The target was a bacterial 3'-5' exonuclease with this sequence: MRYLLVDLEATCWEERGYSASKMEIIEIGAVMLATAPGPIEAEFDSFVRPLENPILSEFCTRLTGIRQEDVDSAAPFPAAFDRFIAWAGAEPYTICSWGQYDLKQFEVEFKRHGMQRPRSFGGHINVKRAYCESKGIKLCGMKRALEIAGLPLEGSHHRGIDDARNIARLAVLILPEIEARISNTESS

The starting binder was a nanobody, numbered here sequentially along its chain: QVQLVESGGGLVQSGDSLRLSCTASGRDFSSFILGWYRQAPGKRRELVADINEDGTTKYADSVKGRFTISRDNTKDTVYLQMNSLKPEDTAVYYCNAFDYEEPRHYWGKGTQVTVSS

Predicted starting complex, target first:
């Protein structure tokens, strides 16, 4: 089973009350694992140009480190997503993310652009929940999970590709166990 | 379930100090931006101070030099030390936590701070 670890960054604002449907993806970071306990096979990183709210808030820039010039020179979501899917390939994979947000944000973008979910998008694993349940700890952020696992945070936190790499390092600790449970449940 | 519970509000005189505390529960908050907002009657809620996961702080101009924000991740607690209080600091103070990984603000119910002249 191939595992696609995804981390998305999106437009966001300091003021409360905006809905998830207002947010737009501004970075797709991903890594592919060919096997559950295996090395990163391939990496993808692309900025995405937001269309409905094209000017990044100061809060968003401070949070993500993504600059206005990064998104202004980028393709909009349909083109950026087509490159992402071409990179991922047609063979099925399970999408893995630190939480549920990234998958939900893809669905928001599909609806906004009249796009369909790709057939290659198989199941989804919430690595945050799986890792924290495996360790008997309350839900925590990725940085804290790395500390508990005795692993350093590598690269820039809050950048999609670096976060995807770090999530992959946590995921390899729990994916073999999850894969074994699924196989046993299906044979029962 | 995420909960934020403020404490430490009250009635004080101008020039006094107060320390607000906010304890977060339901998950580990070490990766969140934690902060304090305030709302006076008839006014909009405004940022007072926030503190990033790495300890970097931001303050409203009206409180710089008088207020200090800090956090203790072992207790999932954020503090606001308020010195040299003025009547214009009178407001309900709300604890806020922002989740970087699943962008969302969480709010406490607030604690009243009243500064008499």
């Amino acid at each position: 089973m191939r595992y696609l670890l995804v981390d998305l960054e999106a437009t966001c604002w300091e003021e409360r009350g905006y809905s998830a449907s207002k947010m737009e993806i501004i970075e797709i970071g991903a890594v592919m694992l060919a096997t559950a306990p295996g090395p990163i096979e391939a990496e993808f990183d692309s900025f995405v140009r937001p269309l409905e709210n094209p000017i990044l808030s100061e809060f968003c820039t401070r949070l993500t480190g993504i600059r206005q010039e990064d998104v202004d020179s980028a393709a909009p979501f349909p083109a950026a997503f087509d490159r992402f899917i071409a990179w991922a390939g047609a063979e099925p994979y399970t999408i893995c993310s630190w939480g549920q947000y990234d998958l939900k944000q893809f669905e928001v973008e599909f609806k906004r652009h009249g796009m369909q979910r790709p057939r290659s998008f198989g199941g989804h694993i919430n690595v945050k929940r799986a890792y924290c349940e495996s360790k008997g700890i309350k839900l925590c952020g990725m940085k804290r999970a790395l500390e508990i696992a005795g692993l350093p945070l590598e690269g820039s936190h809050h950048r999609g590709i670096d976060d995807a790499r770090n999530i992959a390092r946590l995921a390899v600790l729990i994916l073999p166990e999850i894969e074994a449970r699924i196989s046993n449940t299906e044979s029962s | 379930q995420v909960q934020l519970v403020e404490s430490g509000g009250g009635l004080v005189q101008s020039g006094d100090s107060l320390r607000l505390s906010c304890t977060a529960s339901g998950r580990d908050f070490s990766s969140f931006i934690l902060g304090w907002y305030r709302q006076a009657p008839g006014k909009r809620r405004e940022l007072v101070a926030d503190i990033n996961e790495d300890g970097t702080t931001k303050y409203a101009d009206s409180v710089k030099g008088r207020f200090t924000i800090s956090r203790d991740n072992t207790k999932d607690t954020v503090y606001l030390q308020m010195n040299s209080l003025k009547p214009e600091d009178t407001a309900v103070y709300y604890c806020n936590a922002f989740d970087y990984e699943e962008p969302r603000h969480y709010w406490g119910k607030g604690t009243q701070v009243t500064v008499s002249s």

The site had two sides of different character. One was basic, with the target's Lys128, Lys138 and Arg144 around a loop running through Cys140 and Gly141. The other mixed the greasy side chains of Phe59 and Leu63 with Glu14, Arg62 and His158. The binder's CDR1 faced the basic side, CDR2 faced the mixed side, and CDR3 reached both.

All structures and binding effects here, however plausible, were computed rather than measured. Each trial made one or more swaps in the best design so far, called the reference, and was compared with it.

## Trial 1: position 28

Phenylalanine in place of Asp28 rendered the binder far less potent in the prediction. This CDR1 aspartate had formed a salt bridge with the target's Arg144, rested on Cys140 and shared a backbone hydrogen bond with Leu139. The variant could not be placed reliably on the target. At this stage the binder may have depended on that charge pair, and Asp28 stayed.

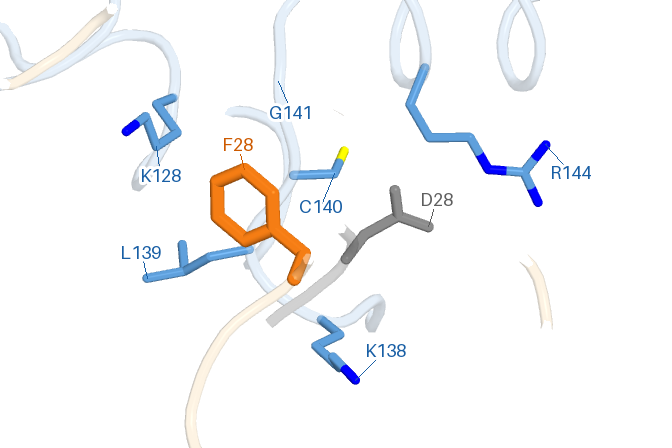
Phenylalanine in place of Asp28 near the target's Cys140 and Arg144, with the old side chain gray, the new one orange and the target's residues blue. Here and below, any dashes link polar atoms that lie close in one sampled model; only those that persist from model to model count as bonds in the text.

## Trial 2: positions 31 and 58

Bearing tyrosine in place of Ser31 and glycine in place of Lys58, the binder was predicted to bind less strongly. Ser31 in CDR1 had only grazed the target's Gly141, while Lys58 in CDR2 had sat near the like charge of the target's Arg62. Removing that repulsion might have helped, but no dependable binding arrangement emerged. Neither swap could be blamed alone, and both were dropped.

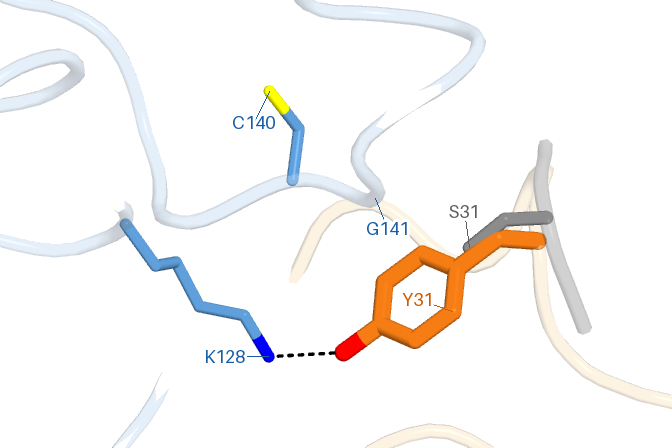
Tyrosine in place of Ser31, beside the target's Cys140 and Gly141.

## Trial 3: position 52

Isoleucine in place of Asn52 pushed predicted binding upward. Both side chains merely brushed the target's Arg62, so direct contact did not explain the gain. Elsewhere, the binder's Glu53 settled against the target's Lys143, its Lys58 paired with Glu14, and its Tyr100 hydrogen-bonded to the Ala10 backbone. The branched side chain perhaps helped position CDR2. This variant became the reference.

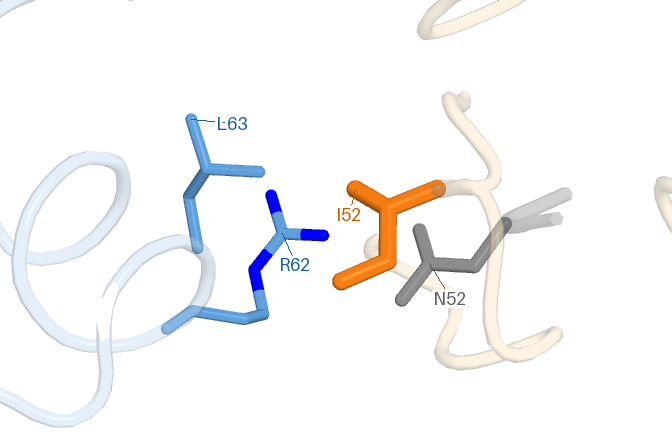
Isoleucine in place of Asn52, near the target's Arg62 and Leu63.

## Trial 4: positions 27, 57 and 101

With tyrosine in place of Arg27, alanine in place of Thr57 and methionine in place of Glu101, the variant was assessed computationally as binding less strongly than the reference. Glu101 in CDR3 had formed a salt bridge with the target's Lys128, whereas the uncharged methionine leaned on the target's Tyr101. The other new residues made no lasting contact. The binder shifted, and its Asp28 lost its bonds to Leu139 and Arg144. The lost charge pairs plausibly outweighed the new contacts, and the reference stood.

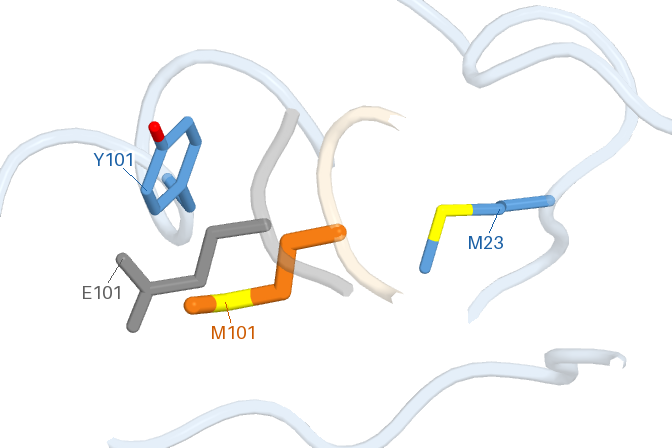
Methionine in place of Glu101, with the two binders overlaid near the target's Met23 and Tyr101.

## Trial 5: positions 29, 102 and 104

The complex formed with isoleucine in place of Phe29, aspartate in place of Glu102 and glutamate in place of Arg104 was predicted to be about as tight as the reference complex. Positions 29 and 104 had no steady hold on the target before or after. In CDR3, the shorter acid at 102 preserved the salt bridge to the target's Lys128 and the hydrogen bond to the Gln100 backbone, adding another to the Tyr101 backbone. The chemistry changed little, and the swaps were not kept.

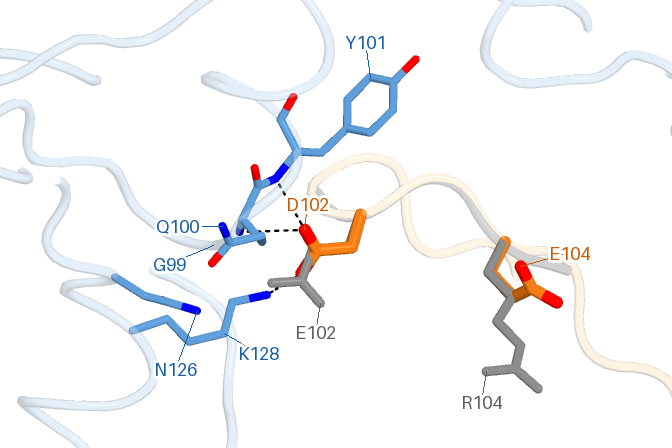
Aspartate in place of Glu102 and glutamate in place of Arg104, with the target's Gln100, Tyr101 and Lys128.

## Trial 6: positions 27, 33 and 100

Binding-wise, the variant with lysine in place of Arg27, leucine in place of Ile33 and phenylalanine in place of Tyr100 was modelled as impaired. Lys27 just reached the target's Lys138, and Leu33 touched Leu63 as well as Phe59. Phe100, lacking a hydroxyl, still lay on Leu63 but lost the tyrosine's hydrogen bonds to the target's Glu9 and Ala10 backbone. The binder's Asp28 and Lys58 also lost salt bridges. These polar losses may together have been responsible, and all three swaps were discarded.

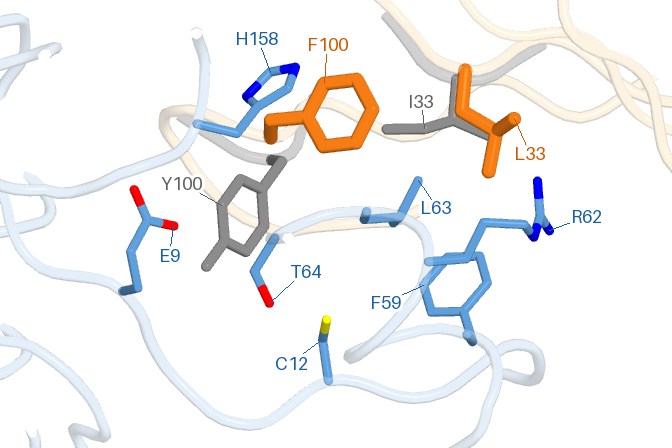
Phenylalanine in place of Tyr100 and leucine in place of Ile33, near the target's Glu9, Phe59 and Leu63.

## Trial 7: positions 31 and 53

Aspartate in place of Ser31 and aspartate in place of Glu53 rendered the binder more potent in the model. Where serine had hardly touched the target, Asp31 hydrogen-bonded to the backbone of Met142, Lys143 and Arg144. Backbone NH groups at the start of a helix are good partners for a carboxylate. In CDR2, Asp53 kept a hydrogen bond to the target's His157, added one to His158 and formed a salt bridge with Lys143. Both swaps entered the reference, with the credit undivided.

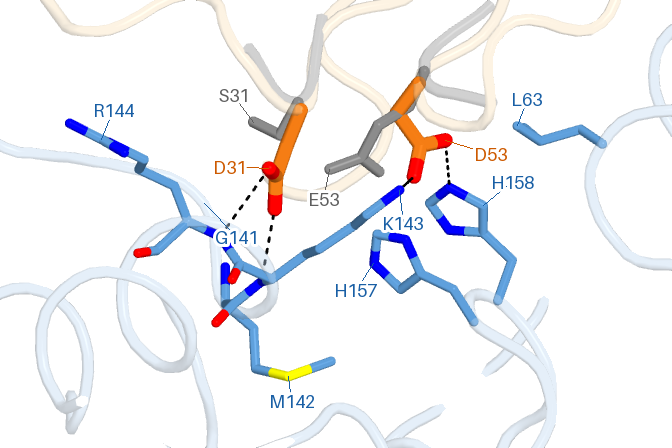
Aspartates in place of Glu53 and Ser31, with the target's Met142, Lys143, Arg144, His157 and His158.

## Trial 8: position 33

Carrying glutamine in place of Ile33, the binder was expected to bind with roughly unchanged strength. Glutamine covered the target's Phe59 and Leu63 as isoleucine had, suggesting that this CDR1 position tolerated a polar tip. The binder's Asp31 gained a hydrogen bond to the Gly141 backbone, while its Asp53 lost the Lys143 salt bridge. Ile33 was retained.

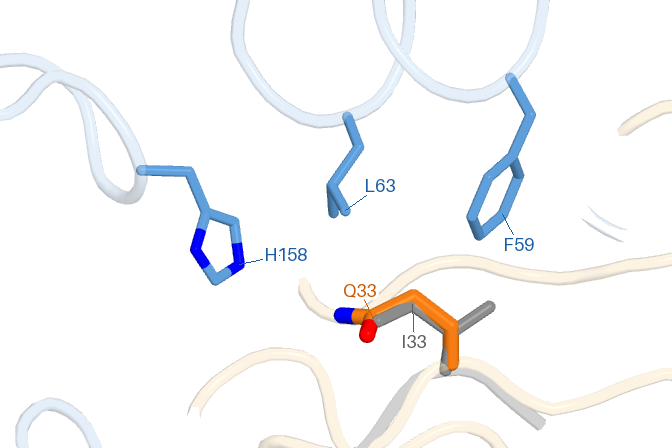
Glutamine in place of Ile33, beside the target's Phe59 and Leu63.

## Trial 9: positions 54, 58 and 102

Together, leucine in place of Asp54, glycine in place of Lys58 and histidine in place of Glu102 pushed predicted binding sharply downward. Asp54 had skimmed the target's Lys143, and Glu102 had rested on the target's Tyr101. Lys58 had formed salt bridges with the target's Glu14 and Glu58, which glycine could not replace. That loss was a likely contributor, but the variant yielded no trustworthy complex to inspect. The reference was unchanged.

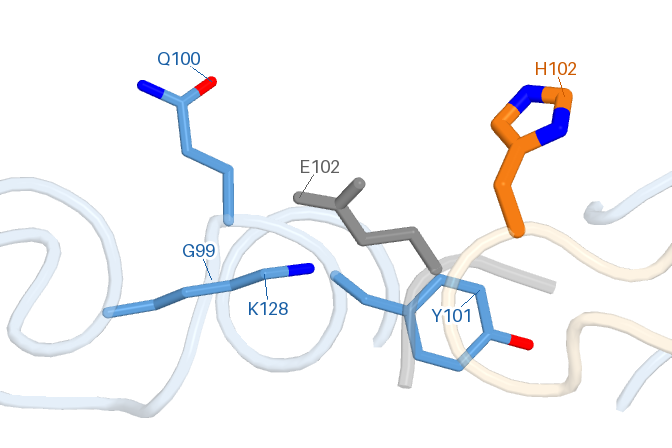
Histidine in place of Glu102, near the target's Gln100, Tyr101 and Lys128.

## Trial 10: positions 58 and 100

With arginine in place of Lys58 and proline in place of Tyr100, the variant was judged by computation to bind about as strongly as the reference. Arginine kept the salt bridge to the target's Glu14, though not to Glu58. Proline gave up the hydrogen bonds to Glu9 and Ala10 but still touched Leu63 and His158. Those bonds therefore seemed dispensable here, although the contacts did not show what compensated for them. Neither swap was adopted.

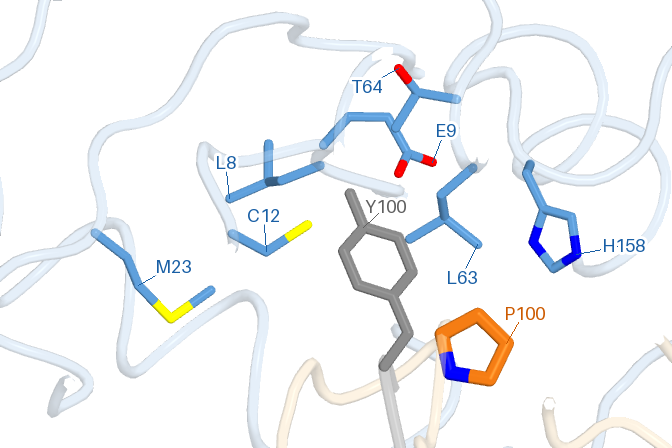
Proline in place of Tyr100, with the target's Glu9, Cys12, Leu63 and His158.

## Trial 11: positions 52 and 53

With serine in place of Ile52 and glutamate in place of Asp53, the modelled complex was about as tight as that of the reference. Serine, like isoleucine, scarcely met the target's Arg62. Glutamate lost the bonds to Lys143 but kept those to His157 and His158. Either acid apparently served at 53, pointing to Asp31 as the likelier source of the gain in trial 7. The reference remained.

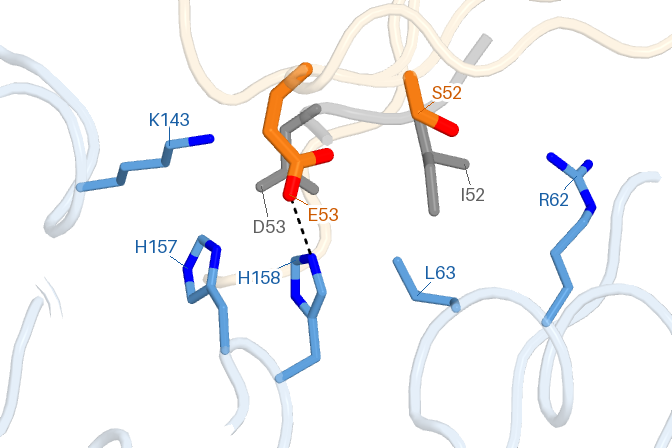
Glutamate in place of Asp53 and serine in place of Ile52, near the target's Arg62, Lys143, His157 and His158.

## Trial 12: positions 27 and 53

In predicted binding, the variant with tryptophan in place of Arg27 and tyrosine in place of Asp53 was impaired. Tryptophan removed a like-charge approach to the target's Lys128 and lay against Leu139. Tyrosine pressed on Lys143, His157 and His158 and bonded to the His157 backbone, but could not form the salt bridge. An acid probably suited this lysine and histidine patch better than a ring did. Both swaps were left behind.

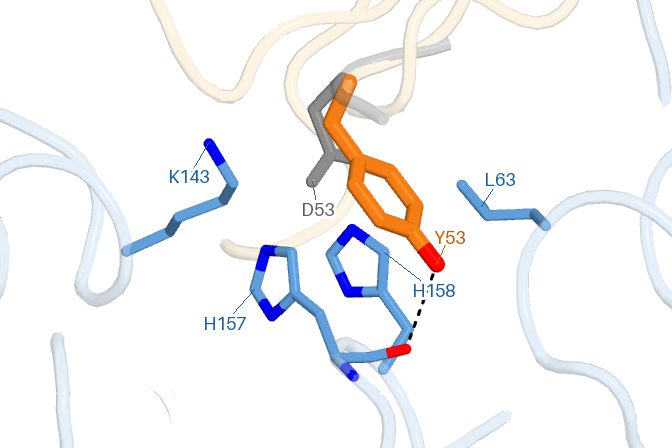
Tyrosine in place of Asp53, with the target's Lys143, His157 and His158.

## Trial 13: positions 53 and 100

Tyrosine in place of Asp53 and isoleucine in place of Tyr100 rendered the binder much less potent, by prediction. Tyr53 lay against the target's His157 and His158 without the aspartate's polar bonds. Ile100 touched Leu63 and His158 but lost the bonds to Glu9 and Ala10. Giving up both polar networks at once may have explained the size of the drop. The reference held.

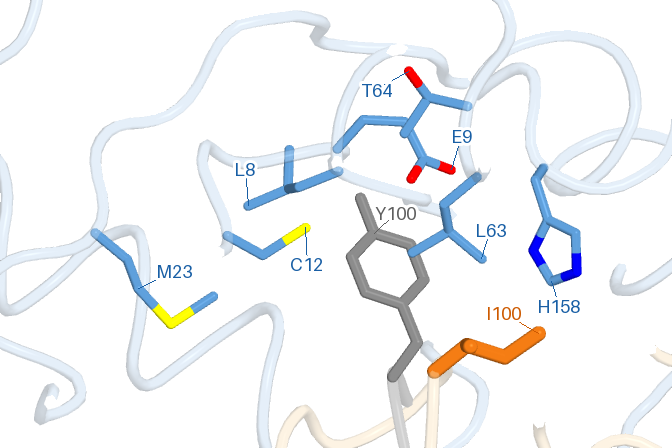
Isoleucine in place of Tyr100, with the target's Glu9, Cys12, Leu63 and His158.

## Trial 14: positions 31, 54 and 102

Bearing serine in place of Asp31, glycine in place of Asp54 and leucine in place of Glu102, the binder was computed to bind far less strongly. No convincing complex was obtained. Three acids facing a largely basic surface had gone at once, including the one that gripped the target's backbone from Met142 to Arg144. Earlier designs had docked with Ser31, so that reversal was probably not the whole cause. None of the swaps was kept.

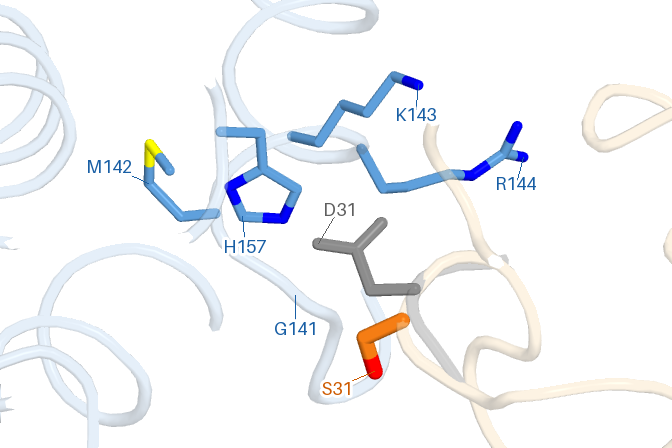
Serine in place of Asp31, beside the target's Met142, Lys143 and Arg144.

## Trial 15: positions 31, 101 and 103

Leucine in place of Asp31, histidine in place of Glu101 and glutamate in place of Pro103 drove predicted binding steeply downward. Leucine could not copy the aspartate's hydrogen bonds. Glu101 had bonded to the target's Trp98, Lys128 and Met142 backbone, while Pro103 had nestled against the target's Met23 and Tyr101. With several anchors altered and no reliable placement of the variant, the cause could not be narrowed down. The reference was retained.

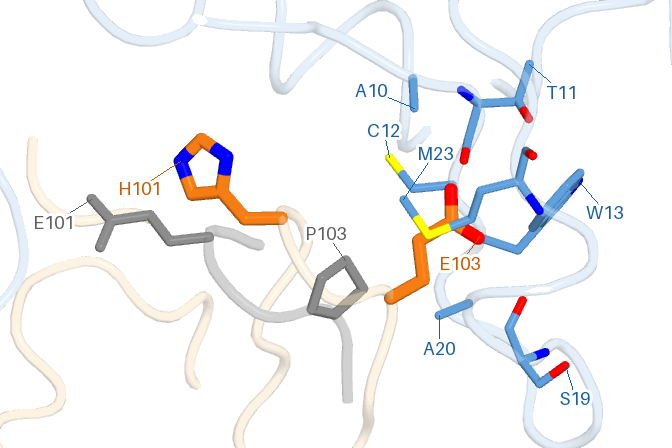
Histidine in place of Glu101 and glutamate in place of Pro103, overlaid near the target's Trp13, Ala20 and Met23.

## Trial 16: positions 29, 56 and 102

With valine in place of Phe29, valine in place of Thr56 and alanine in place of Glu102, the variant was predicted to bind more strongly than the reference. Val56 in CDR2 made a new contact with the target's Arg62, whose long stem offers nonpolar surface. Ala102 still touched the target's Tyr101, and position 29 stayed out of contact. The binder shifted, bringing its Ile52 onto Leu63 and its Tyr100 onto Phe59, while its Asp28 parted from Arg144. Better nonpolar packing plausibly accounted for the gain, and all three swaps joined the reference.

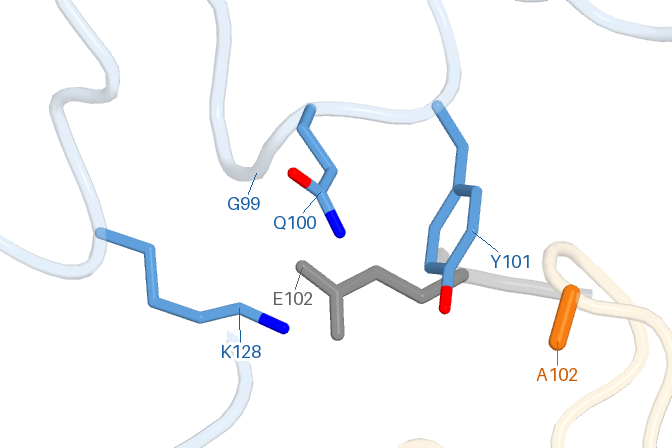
Alanine in place of Glu102, near the target's Gln100, Tyr101 and Lys128.

## Trial 17: positions 28 and 34

The complex formed with phenylalanine in place of Asp28 and methionine in place of Leu34 was predicted to be tighter than the reference complex. Asp28, now without its salt bridge, had simply rested on the target's Lys138 and Cys140. The ring kept those contacts and reached Arg144 too. Position 34 had no steady target contact, though an indirect effect remained possible. The swap that had been so costly in trial 1 perhaps fitted now because there was no longer a charge pair to lose. Both swaps were carried forward.

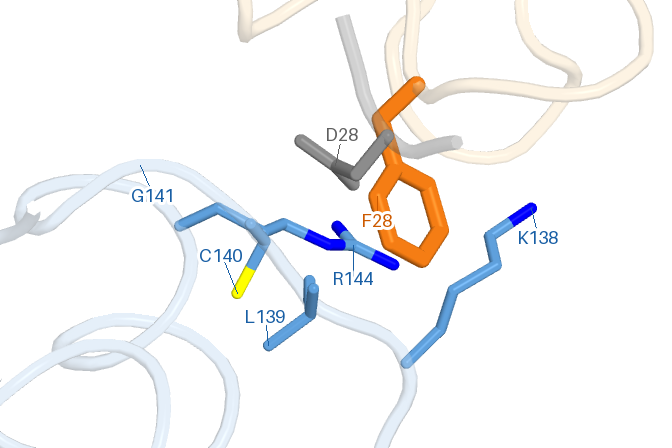
Phenylalanine in place of Asp28, with the target's Lys138, Cys140 and Arg144.

## The design and its site

The variant from trial 17 was the best overall, with a confidently modelled interface and predicted binding far above that of the start. It carried Phe28, Val29, Asp31, Met34, Ile52, Asp53, Val56 and Ala102.

Its sequence was: QVQLVESGGGLVQSGDSLRLSCTASGRFVSDFIMGWYRQAPGKRRELVADIIDDGVTKYADSVKGRFTISRDNTKDTVYLQMNSLKPEDTAVYYCNAFDYEAPRHYWGKGTQVTVSS

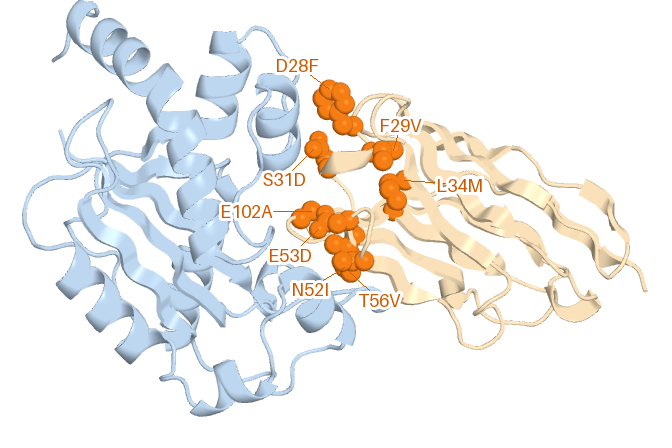
The whole final complex, with the target pale blue, the binder pale orange and the side chains that differ from the start as orange spheres.

On the target's basic side, the predictions favored an aspartate at binder position 31, bonded to the backbone around Gly141, and an acid at 53, near Lys143. Position 28 suited an acid while it paired with Arg144, and accepted an aromatic ring after the binder had shifted.

Around the target's Phe59, Arg62 and Leu63, the predictions favored nonpolar packing from the binder's Ile33, Ile52, Val56, Phe98 and Tyr100, though positions 33, 52 and 100 each tolerated an alternative. Charge pairs bordered this patch, with the binder's Asp50 meeting Arg62 and a positive side chain at 58 facing the target's Glu14 or Glu58.

The swaps to avoid were glycine at 58, tyrosine at 53, bulky side chains at 31, and the removal of several acids or polar anchors at once. Most of these were tried only in combination, and position 28 showed that the same swap could fare very differently as the rest of the binder changed.